Edits to a minibinder against a Microbacterium siderophore-interacting protein

The target was a siderophore-interacting protein from Microbacterium, possibly a single domain of it.

Target sequence: MGWTGYGLHWHPGDAGRFLIIADETAFPAVRGILDSLGPDARAEVILECGHPADDLISPAAPDTTRVHRVLRDAPDSTAIERAVHAWGATHGASAREDTAFYAWIAGESGMTTGIRRYLTSDLGIPKDRVSFLGYWRRGGPLVG

Starting binder sequence: MRRRYSEEDVDYFMLFERGGRIYALVEYRGKEDLFEFDDNFDENEEEYERELERVISRFFRRYFDN

Predicted complex (target, then binder):
């Protein structure tokens, strides 16, 4: 939906190490990105959805990809933020220093901007290695 | 101090990066416009809220003020 009108903003250049963070509204875009990756790429995907059956990414994940699915535990869930912070505690320093690292974040605007802030300001990853697409729609269940 | 505008005050809001710049698309009651977001909006939550207020209030002044 949103990505077709204004592009995906997926511009990895020569990157080969990826962090992809999304809610279920962006799963078609996530599928397309993963299908585009070469055999030497390594991707970590952190997905948020409201129900396990909505995760169509994990069952078909390619060998180059690890998927960490989290379920919302409340209407104002912070589960995906917590999962990203756990990732950052383990991998943040190496990602900051790795010029082959690229991150892409898509979903509800409050979530995407908060996670971008964490990656760029708290972890120090340069902004040109972090891309995002955040949106909000009145009356939509989860902006869809 | 009045309540700041946020995404909840419009029908659609989208924030994205293009060409190293940050843009906000705002839509309400059939009016739609694109505004550049300050590239330091994500320094903290307060900067994000200020930038939302600036852009959405400008949108309402442009299309819905007398």
């Amino acid at each position: 939906m949103g990505w077709t009108g204004y592009g995906l903003h997926w511009h990895p250049g020569d990157a080969g190490r990826f962090l992809i963070i999304a809610d279920e509204t962006a799963f078609p875009a996530v599928r397309g990105i993963l299908d585009s990756l070469g055999p030497d790429a390594r991707a970590e995907v952190i997905l948020e959805c409201g129900h396990p059956a909505d995760d169509l990414i994990s069952p078909a994940a390619p060998d180059t990809t690890r998927v960490h699915r989290v379920l919302r535990d409340a209407p104002d869930s912070t589960a995906i933020e917590r999962a990203v912070h756990a990732w950052g505690a383990t991998h943040g320093a190496s990602a900051r220093e790795d010029t082959a690292f690229y991150a892409w974040i898509a979903g509800e605007s409050g979530m995407t901007t908060g996670i971008r802030r964490y990656l760029t300001s708290d972890l120090g990853i340069p902004k040109d290695r972090v891309s995002f697409l955040g949106y909000w729609r009145r009356g939509g269940p989860l902006v869809g | 101090m009045r309540r700041r505008y946020s995404e909840e005050d419009v029908d659609y809001f989208m924030l994205f990066e293009r060409g190293g710049r940050i843009y906000a698309l705002v839509e309400y009651r059939g009016k739609e416009d694109l505004f550049e977001f300050d590239d330091n909006f994500d320094e903290n939550e307060e900067e994000y809220e200020r930038e939302l207020e600036r852009v959405i209030s400008r949108f309402f002044r442009r299309y819905f003020d007398n």

All structures and binding outcomes described here were computed rather than measured.

Design 1. The edits L25V and D42E left predicted binding about the same. The starting binder had no reliable placement on the target. Here V25, in the second strand, touched target Y6, while E42, in the first helix, formed salt bridges with target R116 and K127 and hydrogen bonds with T120 and S121. These contacts brought no clear advantage, and the starting binder remained the running best.

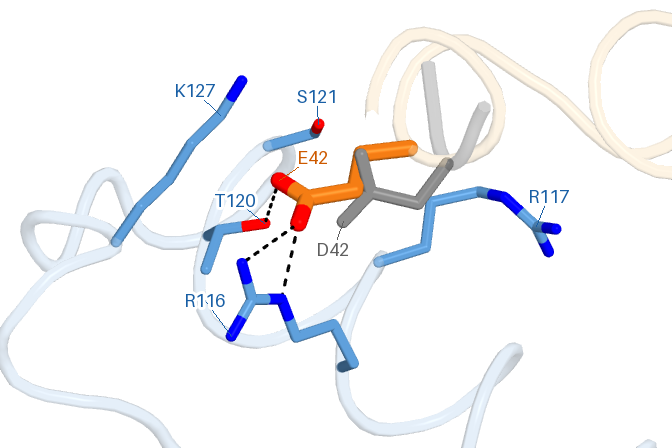
D42E is shown with target R116, R117, T120, S121 and K127 (old side chain gray, new side chain orange, target residues blue). Dashes in these pictures mark polar contacts in a single prediction; the description keeps to bonds found in a majority of the models.

Design 2. With R18Q, the prediction was essentially unchanged. The edit removed a positive charge from the first strand, but the binder's placement stayed uncertain, and it was not kept.

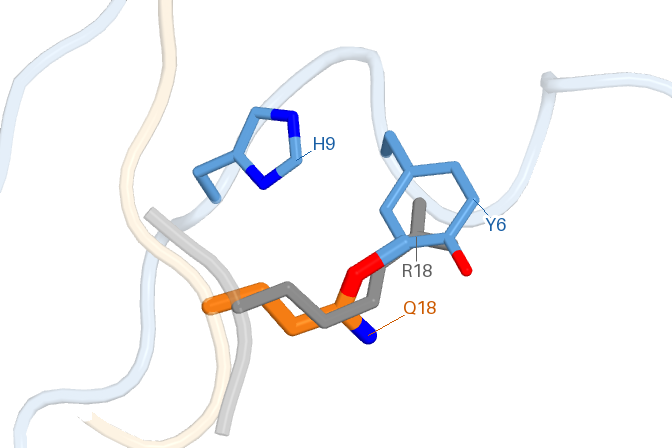
R18Q is shown with target Y6 and H9.

Design 3. E8K and D39N together came out level with the running best. Loop residue K8 lay against target W136, and N39, in the first helix, made a backbone hydrogen bond to target K127. Neither edit was carried forward.

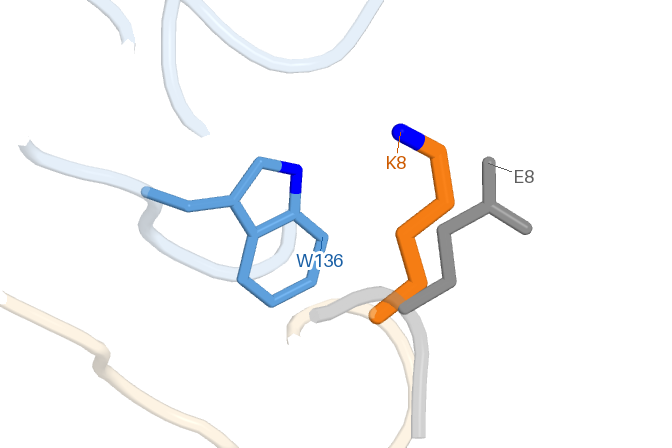
E8K is shown with target W136.

Design 4. For E7V, E8A, E32I and N44Q, the predicted effect was negative. The edits stripped acidic groups from the early loop and third strand and lengthened a later loop residue. Neither this design nor the running best had a dependable binding geometry, so contacts could not explain the decline.

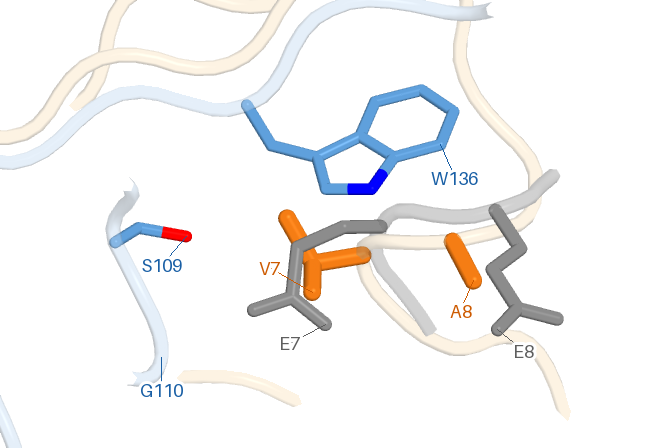
E7V and E8A are shown with target S109, G110 and W136.

Design 5. E7R, Y12L, L15K and Y48I gave weaker predicted binding. They added positive charge and removed aromatic rings from the first strand and second helix. The binding mode was again unresolved, and no single edit could be blamed.

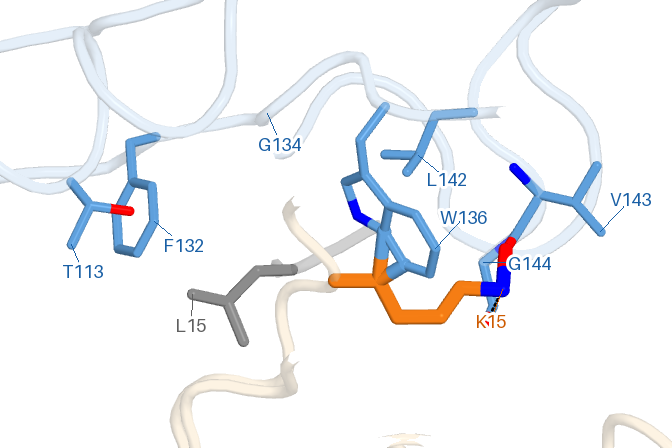
L15K is shown with target residues including T113, F132, G134 and W136.

Design 6. The combination of Y12F, M14F, L34F and D42P came out behind in the prediction. Phenylalanines entered the first and third strands, and proline, which lacks a backbone NH, entered the first helix. No trustworthy interface emerged to explain the result.

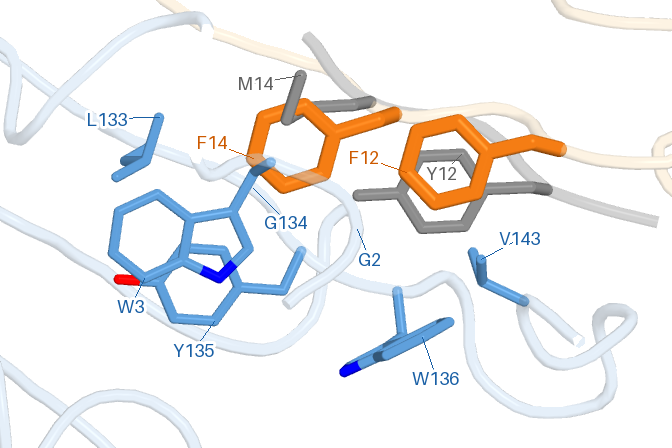
M14F and Y12F are shown with target residues including W3, L133, Y135 and W136.

Design 7. With M14E and E45K, predicted binding was stronger. The binder now took up a defined position, with E14, in the first strand, hydrogen bonding to the backbone of target G5 and resting against L133. K45, in the second helix, made no persistent contact. A carboxylate accepts hydrogen bonds far better than methionine does, suggesting a role for E14, although the edits were not separated. Both were carried into the new running best.

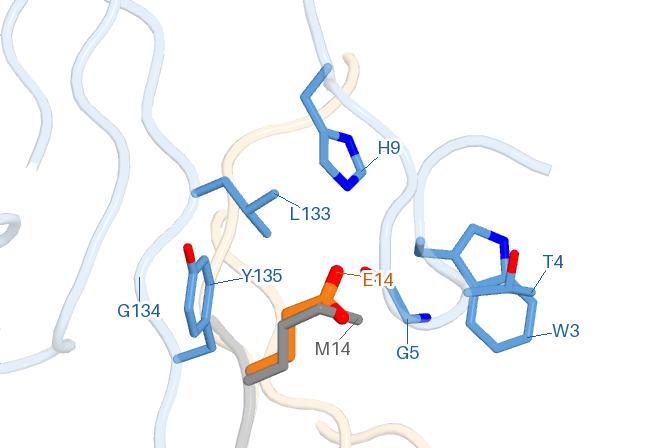
M14E is shown with target residues including G5, L133 and Y135.

Design 8. E14V and L15Y had a negative predicted effect, and the defined placement was lost. In the running best, L15 lay against target F132 and paired backbone to backbone with G134. Valine could not reproduce the E14 hydrogen bond to target G5, and tyrosine may have crowded the strand pairing.

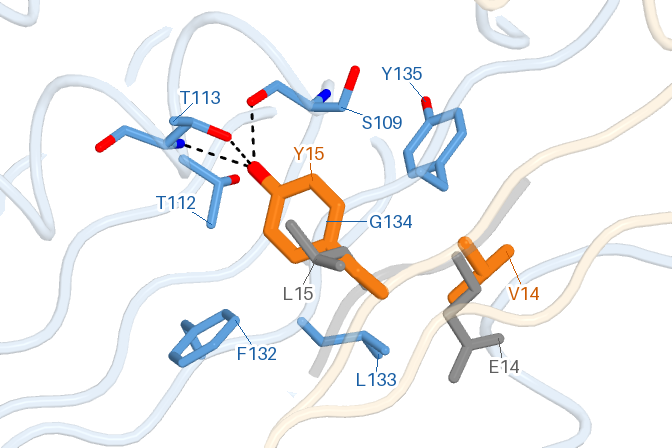
L15Y and E14V are shown with target residues including S109, F132, L133 and G134.

Design 9. F16L and L25H came out behind the running best in the prediction. F16, in the first strand, had leaned on target H9, whereas L25 had no lasting contact. With that ring removed and a more polar residue in the second strand, the binder could not be placed reliably.

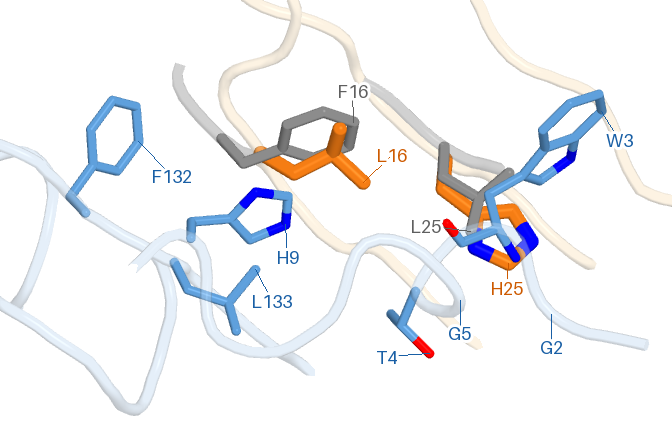
F16L and L25H are shown with target residues including W3, H9 and L133.

Design 10. F16L alone made predicted binding weaker. This edit was therefore enough to unsettle the complex without L25H. Branched leucine probably fitted against target H9 less well than the flat phenylalanine ring, despite being hydrophobic too.

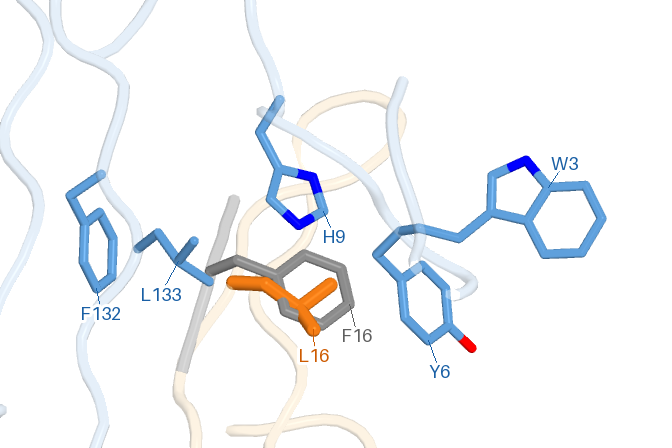
F16L is shown with target W3, Y6, H9, F132 and L133.

Design 11. Y12W made no appreciable difference to predicted binding. Y12, in the first strand, already lay against target Y135 and R137. The larger indole also reached target W136, but the extra contact brought no evident benefit, and tyrosine was retained.

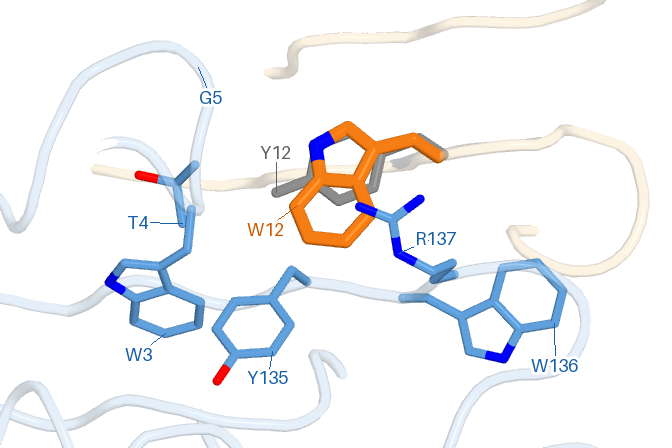
Y12W is shown with target residues including Y135, W136 and R137.

Design 12. For V10I, E14D, F16Q and N44A, the predicted effect was neutral. Binder position 10 traded a backbone hydrogen bond to target R138 for contact with W136. Position 14 moved from target G5 and L133 to Y135, position 16 moved from target H9 to Y6, and position 44 still only grazed target R117. Elsewhere, gains such as a salt bridge from binder E17 to target R116 may have offset losses such as the hydrogen bond from binder E7 to target S109. The running best was unchanged.

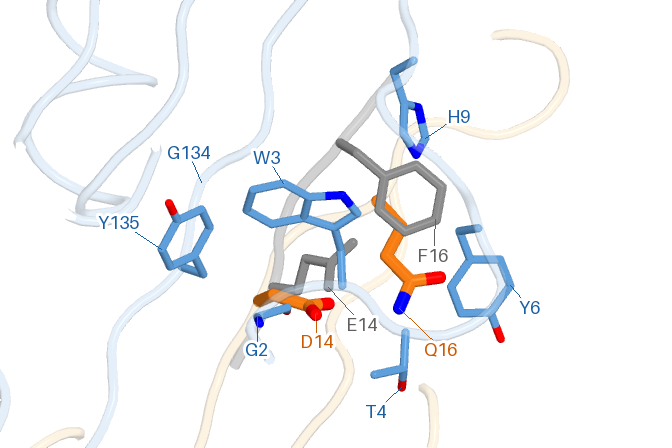
E14D and F16Q are shown with target residues including Y6, H9 and Y135.

Design 13. E7R, F13W, I22F and N44S came out ahead in the prediction. W13, in the first strand, kept its backbone pairing with target W136, gained packing against it and hydrogen bonded to S109, which a phenylalanine side chain cannot do. F22, in the second strand, reached target R116 as well as F132. E7R gave up a hydrogen bond to target S109 and most contact with W136, but removed a negative charge near target E108. S44, like asparagine, only brushed target R117. Better aromatic packing and reduced repulsion were both plausible causes, and all four edits passed into the running best.

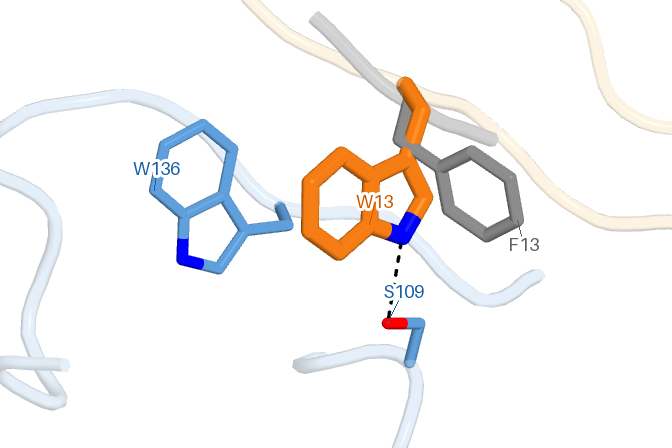
F13W is shown with target S109 and W136.

Design 14. With E8Y, D11Q, E14H and D42W, predicted binding was much weaker, and no dependable complex remained. Binder E8 had touched target W136, and E14 had touched target T4 and L133. D11 had formed a salt bridge with target R138, as had D42 with target R116 and K127. Leaving these basic residues without acidic partners probably contributed to the loss.

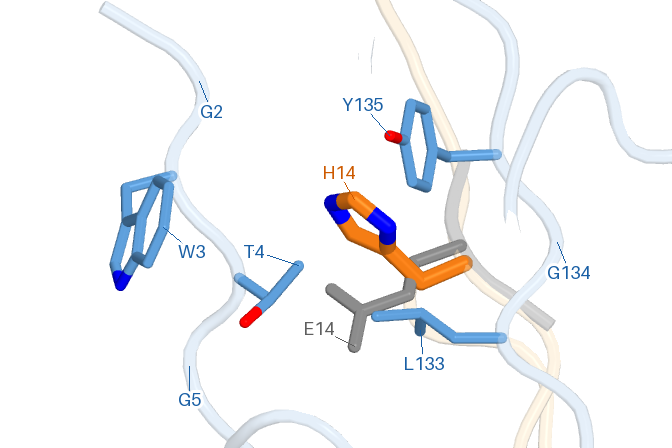
E14H, laid onto the earlier design's pose, is shown with target residues including T4, G5 and L133.

Design 15. The predicted effect of E27A was strongly positive. Neither glutamate nor alanine at this second-strand position made sustained contact with the target. The gains appeared elsewhere: binder F41 settled against target T113, and binder F41 and S44 made backbone hydrogen bonds to target R117. The effect thus seemed indirect, perhaps because removing a long, charged side chain let the binder seat better. This design became the running best.

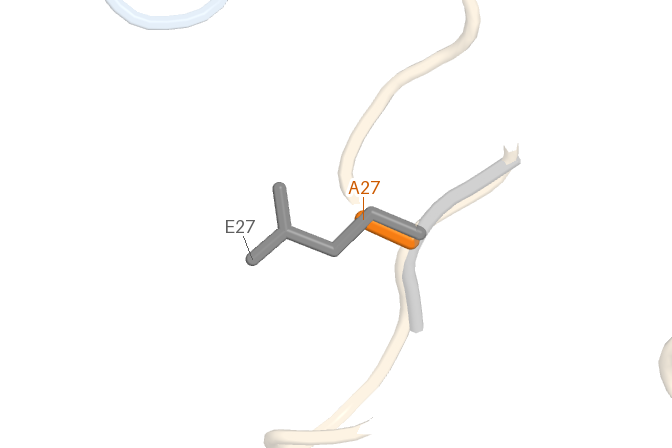
E27A is shown with no target residue near enough to be drawn.

Design 16. The reversions E14M and S44N came out far behind in the prediction. E14 had by now only skimmed the target, whereas methionine lay against target G2, Y6 and L133. However, binder positions 41, 42 and 44 lost their backbone hydrogen bonds to target R117, and binder L34 left target Y6. These losses apparently outweighed the added packing, though either edit could have caused them.

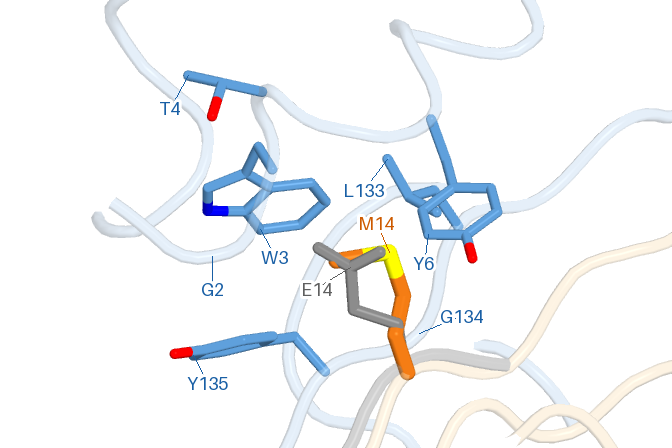
E14M is shown with target residues including G2, Y6 and L133.

Design 17. E14D and R18M gave much weaker predicted binding. D14 touched the target only lightly, as E14 had, and position 18 lost a marginal contact with target Y6. More tellingly, binder L34 again left target Y6, and binder F41 and D42 lost their backbone hydrogen bonds to target R117. Aspartate had been tolerated in design 12, so its shorter reach was not a sufficient explanation.

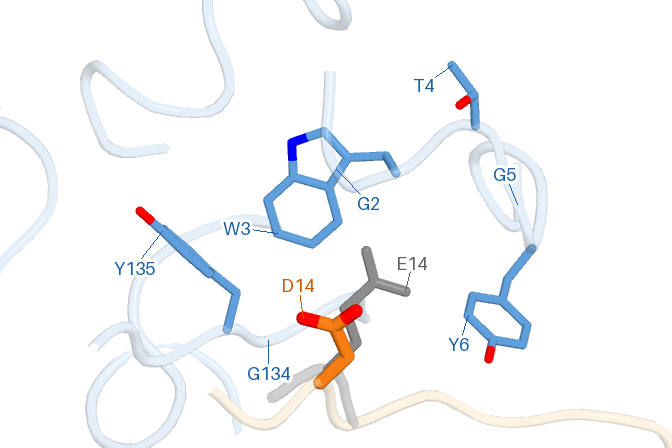
E14D is shown with target residues including G2, Y6, G134 and Y135.

Design 18. For E8G, D11L, E14S and F22L, the predicted effect was strongly negative, and the binder's position became uncertain. E8 and E14 had made only glancing contacts. D11L removed the charge that paired with target R138, and F22L removed the ring lying on target R116 and F132. Either loss could have mattered, but neither was tested alone.

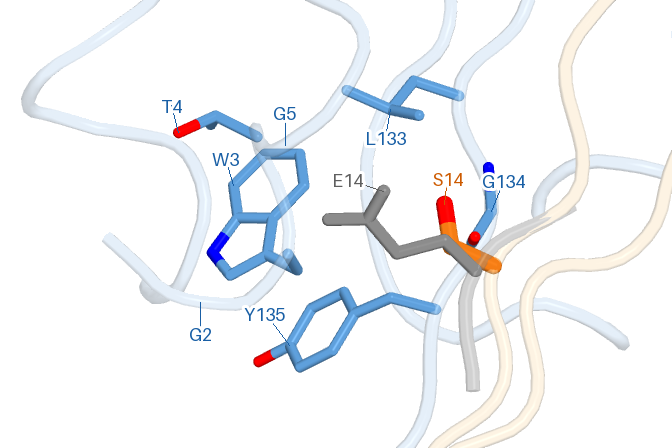
E14S, laid onto the earlier design's pose, is shown with target residues including G5, G134 and Y135.

The overall best was design 15, which carried E7R, F13W, M14E, I22F, E27A, N44S and E45K. It had a confidently modelled interface and far stronger predicted binding than the starting binder.

Final binder sequence: MRRRYSREDVDYWELFERGGRFYALVAYRGKEDLFEFDDNFDESKEEYERELERVISRFFRRYFDN

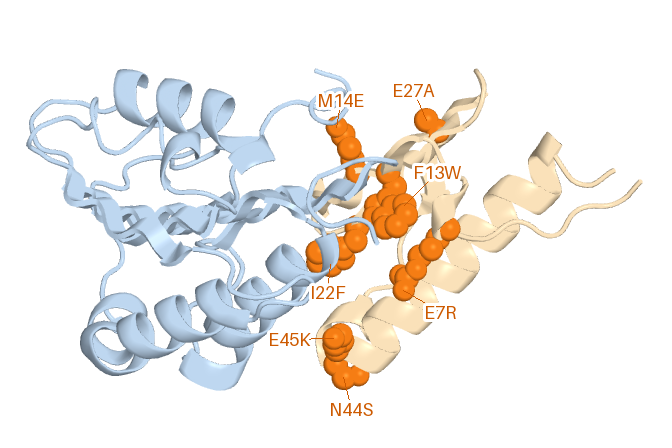
The final complex is shown with the target pale blue, the binder pale orange and side chains that differ from the start as orange spheres.

The predictions favored a binder strand whose positions 11, 13 and 15 paired with the backbone of target R138, W136 and G134. Around it they favored aromatic side chains: tryptophan at 13 for target S109 and W136, phenylalanine at 16 for target Y6 and H9, and phenylalanine at 22 for target R116 and F132. Acidic residues at 11 and 42 matched target R138, R116 and K127. The best model also placed binder L25 and L34 on target Y6, binder Y48 on target S109, G110 and T113, and binder positions 41, 42 and 44 in backbone hydrogen bonds with target R117.

Alanine in place of glutamate at 27, outside the contact surface, was the only predicted gain traced to a single edit. Glutamate at 14 also appeared favorable, although that position was never edited alone. The predictions argued against leucine at 16 and, less directly, against removing the acids at 11 and 42 or gaining packing at the expense of the hydrogen bonds to target R117.